A protein surface that mixes nonpolar side chains with many arginines poses a chemical problem: a binder must cover the oily parts without leaving nearby charges stripped of both water and partners. The target, a DUF3106 domain-containing protein from Stenotrophomonas, presents such a site.

Target sequence: MGALGLNIPACAWEQLSEAQRESLLAPLRDRWNSADAGQRQRMLSHGQRWQTMSPEERDKARRGLRRFEHMSPEQREQARALFGQMRELPPAQRDALRERWSQMTPEQRKDWVRDNPPPAKPR

Starting minibinder, 67 residues: MSEEEKEELLSDLGDLARPMVEILKENGGSENLTEEDFKRAAAEAVEEGISDPDDLIDAVIKKLLRA

All structures and effects on binding here are a prediction model's estimates, not measurements. Each trial mutates the incumbent, the best binder so far.

## Trial 1: Arg18

The variant with glutamate in place of Arg18 is expected to bind far more weakly than the incumbent. In the binder's first helix, Arg18 lies against target Arg98 and pairs with target Glu99. Reversing the charge may turn that attraction into repulsion, though the variant has no reliable pose to confirm this.

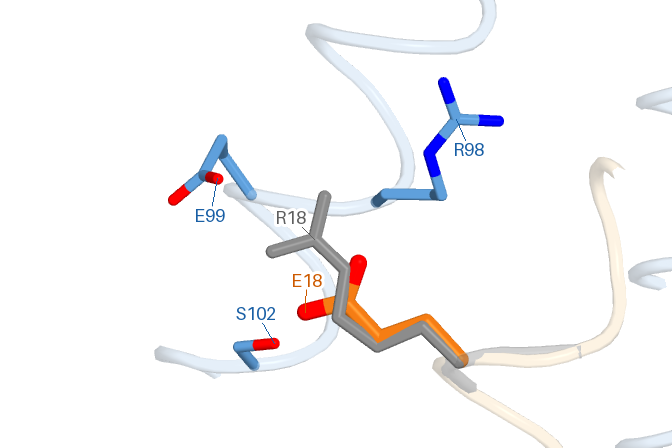
Glutamate in place of Arg18, overlaid on the earlier pose, with the old side chain gray, the new one orange and target Arg98, Glu99 and Ser102 blue. Each close-up shows one of several predicted models, with close polar atoms joined by dashes; only those that persist from model to model count as bonds in the text.

## Trial 2: Pro19

With isoleucine in place of Pro19, binding is predicted to be much poorer. This first-helix proline nestles against target Leu82, Arg98 and Trp101. The variant cannot be placed with confidence; perhaps a branched side chain does not fit where the compact ring does.

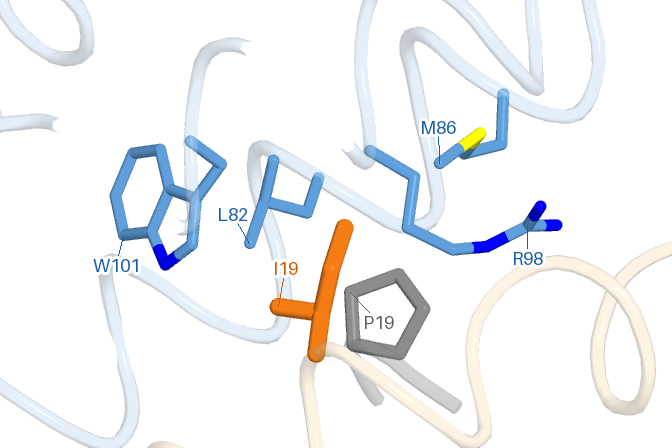
Isoleucine in place of Pro19, with target Leu82, Met86, Arg98 and Trp101.

## Trial 3: Ala67

With leucine in place of Ala67, predicted binding is sharply reduced. The binder's last residue only grazes target Lys60, and the variant's pose is uncertain. So slight a contact does not explain the loss.

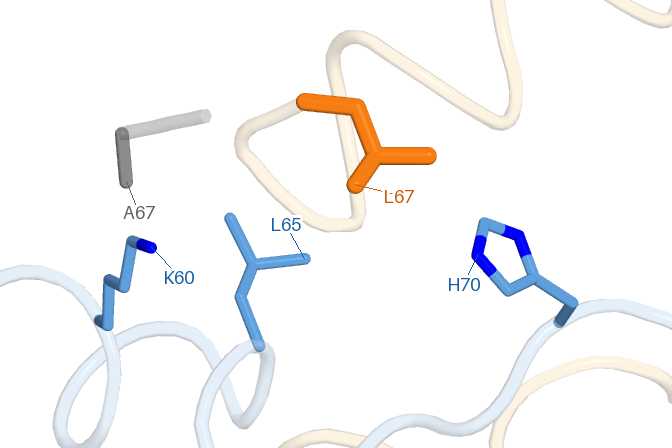
Leucine in place of Ala67, overlaid on the earlier pose, with target Lys60, Leu65 and His70.

## Trial 4: Arg18 and Leu24

Glutamate in place of Arg18, together with phenylalanine in place of Leu24, is likely a major setback. Leu24, in the first helix, touches target Phe68 and Met71; the variant has no dependable pose. The glutamate already fares badly alone, so the phenylalanine cannot be judged.

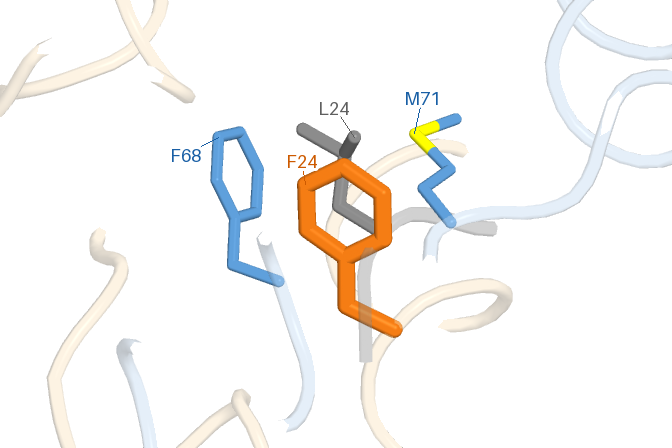
Phenylalanine in place of Leu24, with target Phe68 and Met71.

## Trial 5: Val21

Leucine goes in place of Val21, and predicted affinity improves. Neither side chain keeps steady contact with the target, but the pose shifts and binder Asp54 gains a salt bridge to target Lys121. The effect may be indirect, through the packing of the first helix. Leu21 is carried forward.

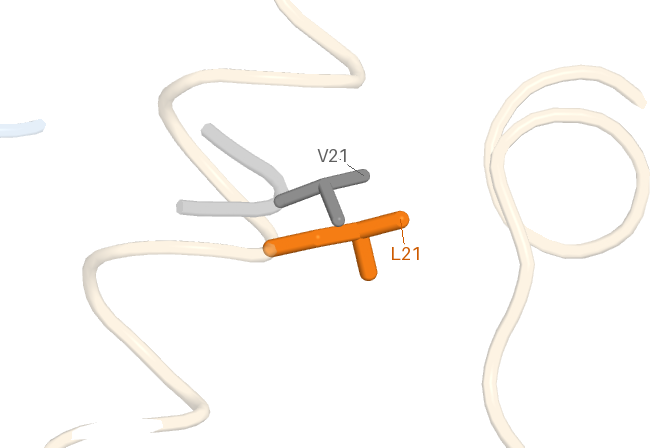
Leucine in place of Val21, with no target residue near enough to draw.

## Trial 6: Asp54

The variant with asparagine in place of Asp54 is predicted to bind more strongly than the incumbent. This third-helix position gives up salt bridges to target Arg80 and Lys121, but still touches Arg80 and now hydrogen-bonds to the backbone of target Pro119. An amide can donate such a bond, which a carboxylate cannot. Binder Asp58 also switches its salt bridge from target Arg76 to Arg80, which may compensate. Asn54 is kept.

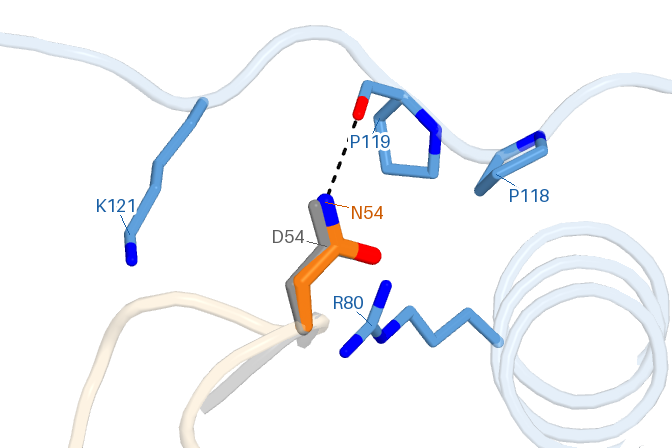
Asparagine in place of Asp54, the old binder overlaid on the new pose, with target Arg80, Pro118, Pro119 and Lys121.

## Trial 7: Asp52

If asparagine stands in place of Asp52, binding is expected to be comparable. Either loop residue rests on target Pro122, suggesting that this contact needs no charge. Binder Asp55 loses its salt bridge to target Lys121 at no evident cost. The incumbent stays.

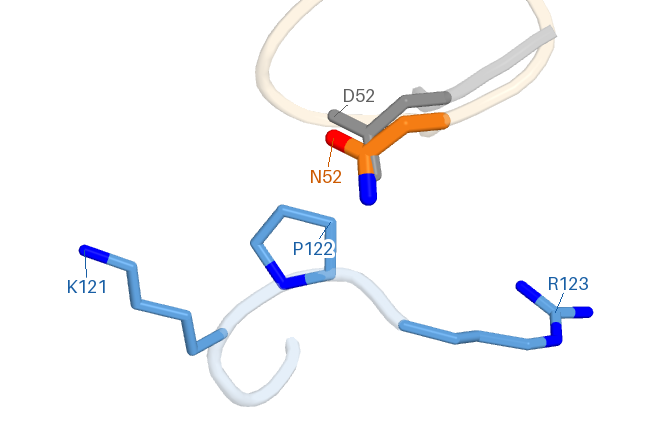
Asparagine in place of Asp52, with target Lys121, Pro122 and Arg123.

## Trial 8: Leu56

With asparagine in place of Leu56, modelled binding falls steeply. From the third helix, Leu56 helps cover target Phe83. No trustworthy pose emerges for the variant, plausibly because a polar amide is a poor substitute in this nonpolar cluster.

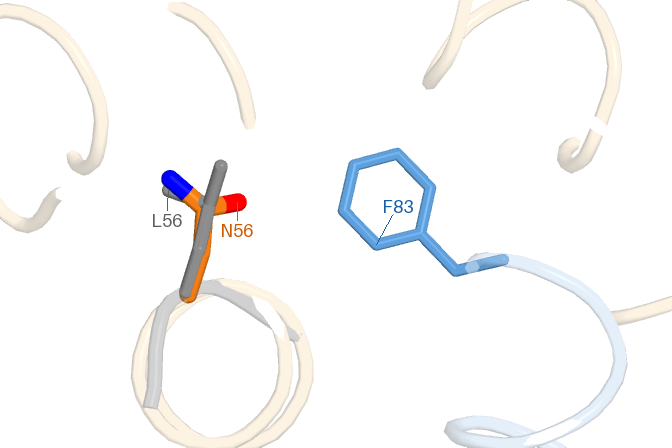
Asparagine in place of Leu56, overlaid on the earlier pose, with target Phe83.

## Trial 9: Leu16

Proline in place of Leu16 is likely a wash. It keeps the contacts with target Leu82 and Phe83 and adds Met86, while the binder loses Asp12's salt bridge to target Arg94 and Glu22's hydrogen bond to target Ser102. Proline usually strains a helix, but here gains and losses may cancel. It is not adopted.

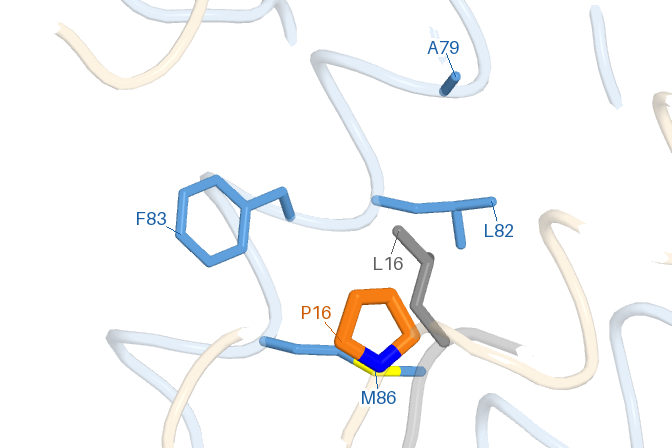
Proline in place of Leu16, with target Ala79, Leu82, Phe83 and Met86.

## Trial 10: Leu24

Isoleucine goes in place of Leu24, and expected affinity holds steady. Both isomers touch target Met71, which seems to accept either shape. The incumbent keeps its leucine.

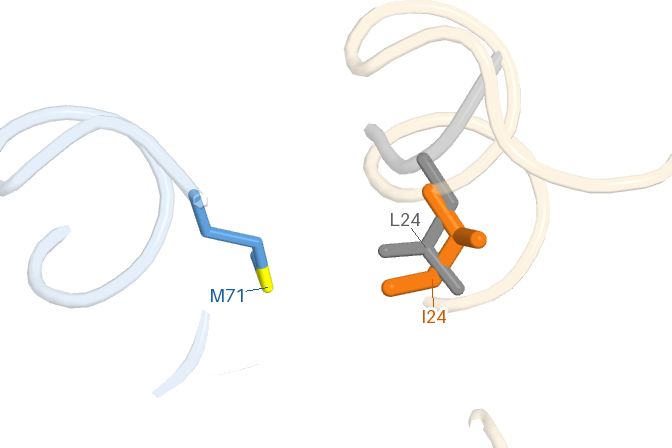
Isoleucine in place of Leu24, with target Met71.

## Trial 11: Asn27 and Ile57

The variant with tyrosine in place of Asn27 and tryptophan in place of Ile57 is predicted to bind far more weakly. In the incumbent, Asn27 hydrogen-bonds to target Gln75, and Ile57 sits against target Ala79, Arg80 and Phe83. Either large ring could crowd the interface, but the pose is unresolved and neither mutation is tested alone.

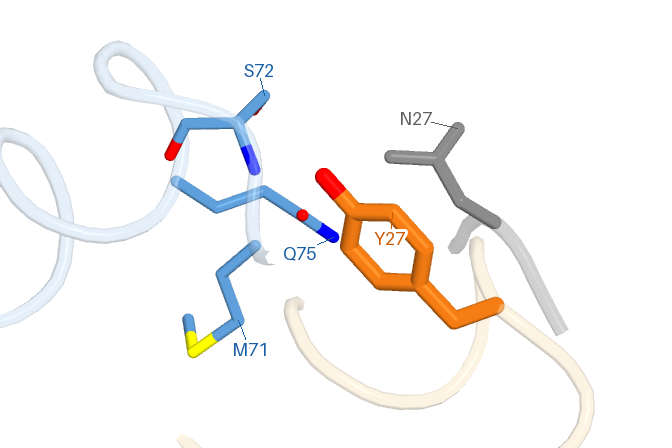
Tyrosine in place of Asn27, overlaid on the earlier pose, with target Met71, Ser72 and Gln75.

## Trial 12: Ile23

If leucine stands in place of Ile23, binding is expected to be poorer. This first-helix side chain trades packing against target Gln75 and Trp101 for Met71 and Ala79, keeping Gln78 and the backbone hydrogen bond to Gln75. Binder Pro19 also leaves target Trp101, and binder Glu22 loses its bond to target Ser102. Isoleucine's branching may seat the helix better.

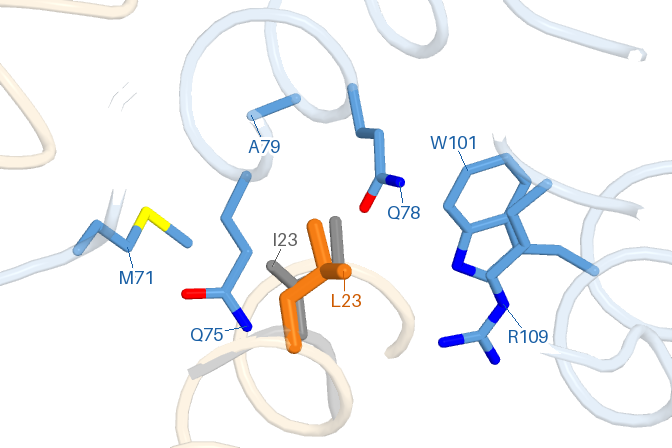
Leucine in place of Ile23, the old binder overlaid on the new pose, with target Met71, Gln75, Gln78, Ala79 and Trp101.

## Trial 13: Leu16 and Lys62

With methionine in place of Leu16 and isoleucine in place of Lys62, predicted binding is enhanced. Flexible Met16 keeps target Leu82 and Phe83 and also reaches Ala79. In the third helix, Ile62 keeps target Leu65 and Phe68, adds Gly64 and removes a charge from a nonpolar patch. Either could account for the gain, and both are carried forward.

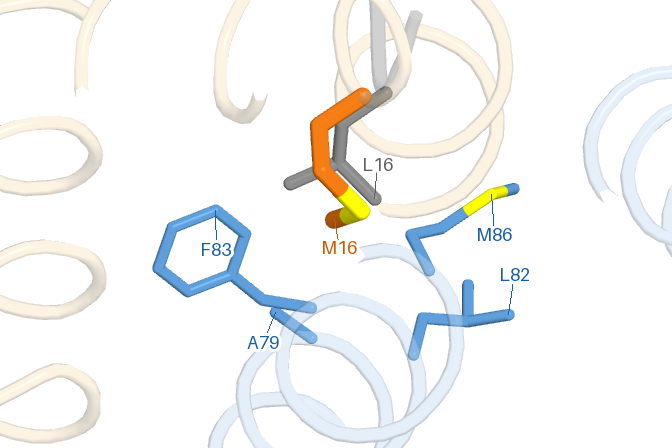
Methionine in place of Leu16, with target Ala79, Leu82, Phe83 and Met86.

## Trial 14: Ile61

Leucine in place of Ile61 likely makes little difference. Both reach from the third helix to target Phe68 and Met71, so nonpolar bulk may matter more here than branching. Ile61 stays.

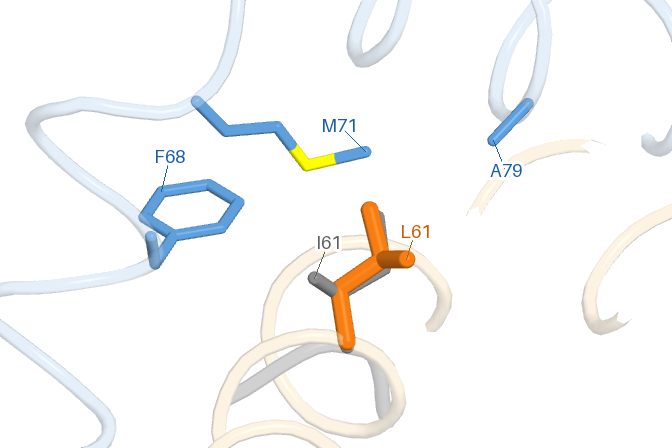
Leucine in place of Ile61, with target Phe68, Met71 and Ala79.

## Trial 15: Leu65

Glutamate goes in place of the binder's Leu65, and computed affinity worsens greatly. The leucine lies against target Arg67 and Phe68, with a backbone hydrogen bond to Arg67. Glutamate merely brushes target Phe68 through Met71, and binder Asp58 and Ile61 lose contact with Phe68. A charge beside that ring appears to loosen this end of the third helix.

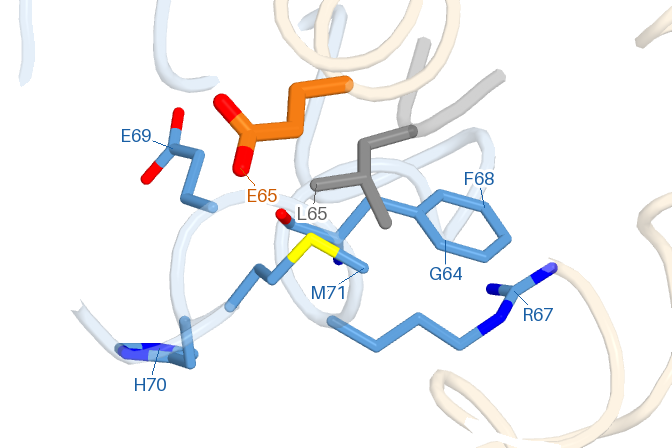
Glutamate in place of binder Leu65, with target Arg67, Phe68, Glu69, His70 and Met71.

## Trial 16: Asn32 and Arg66

The variant with phenylalanine in place of Asn32 and alanine in place of Arg66 is expected to bind on par with the incumbent. Loop position 32 has no lasting target contact either way, while Ala66 keeps target Lys60 and loses Ala61. Both positions seem peripheral, and neither mutation is kept.

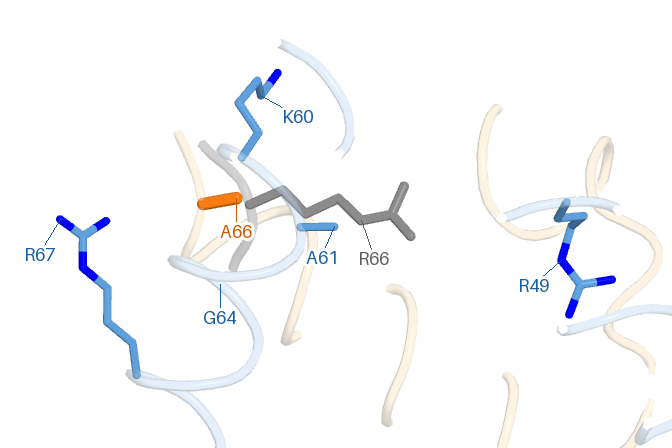
Alanine in place of Arg66, with target Arg49, Lys60, Ala61, Gly64 and Arg67.

## The resulting design

The best design carries Leu21, Asn54, Met16 and Ile62, and is predicted to bind far better than the start, with a confidently modelled interface.

Final sequence: MSEEEKEELLSDLGDMARPMLEILKENGGSENLTEEDFKRAAAEAVEEGISDPNDLIDAVIIKLLRA

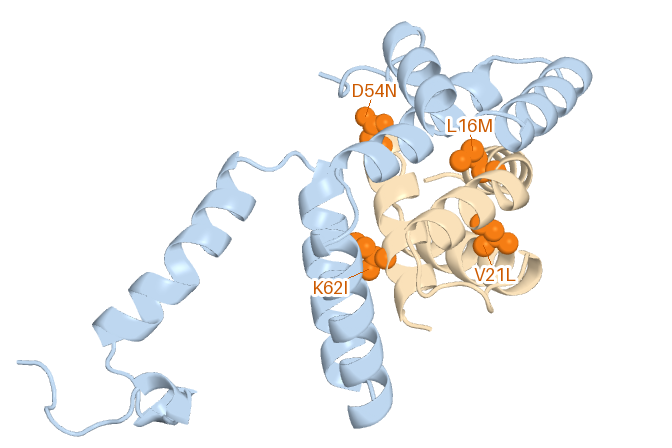
The final complex, with the target pale blue, the binder pale orange and side chains that differ from the start as orange spheres.

The predictions favor nonpolar cover for two target phenylalanines. Binder Leu13, Met16, Pro53, Leu56 and Ile57 gather around target Phe83, while binder Ile61, Ile62 and Leu65 cover target Phe68. Shape appears to matter at binder positions 19 and 23, where proline and isoleucine respectively are preferred, whereas 24 and 61 accept leucine or isoleucine. Leucine is favored at 21 despite lacking a steady contact.

Around this core, binder Asp12, Asp15, Glu22, Glu26 and Asp58 pair with target arginines. Yet more acid is not always favored: binder position 54 does better as a neutral amide, and 18 as arginine. The predictions argue against glutamate at 18 or 65, asparagine at 56, leucine at 67, and large aromatics at 27 and 57 together.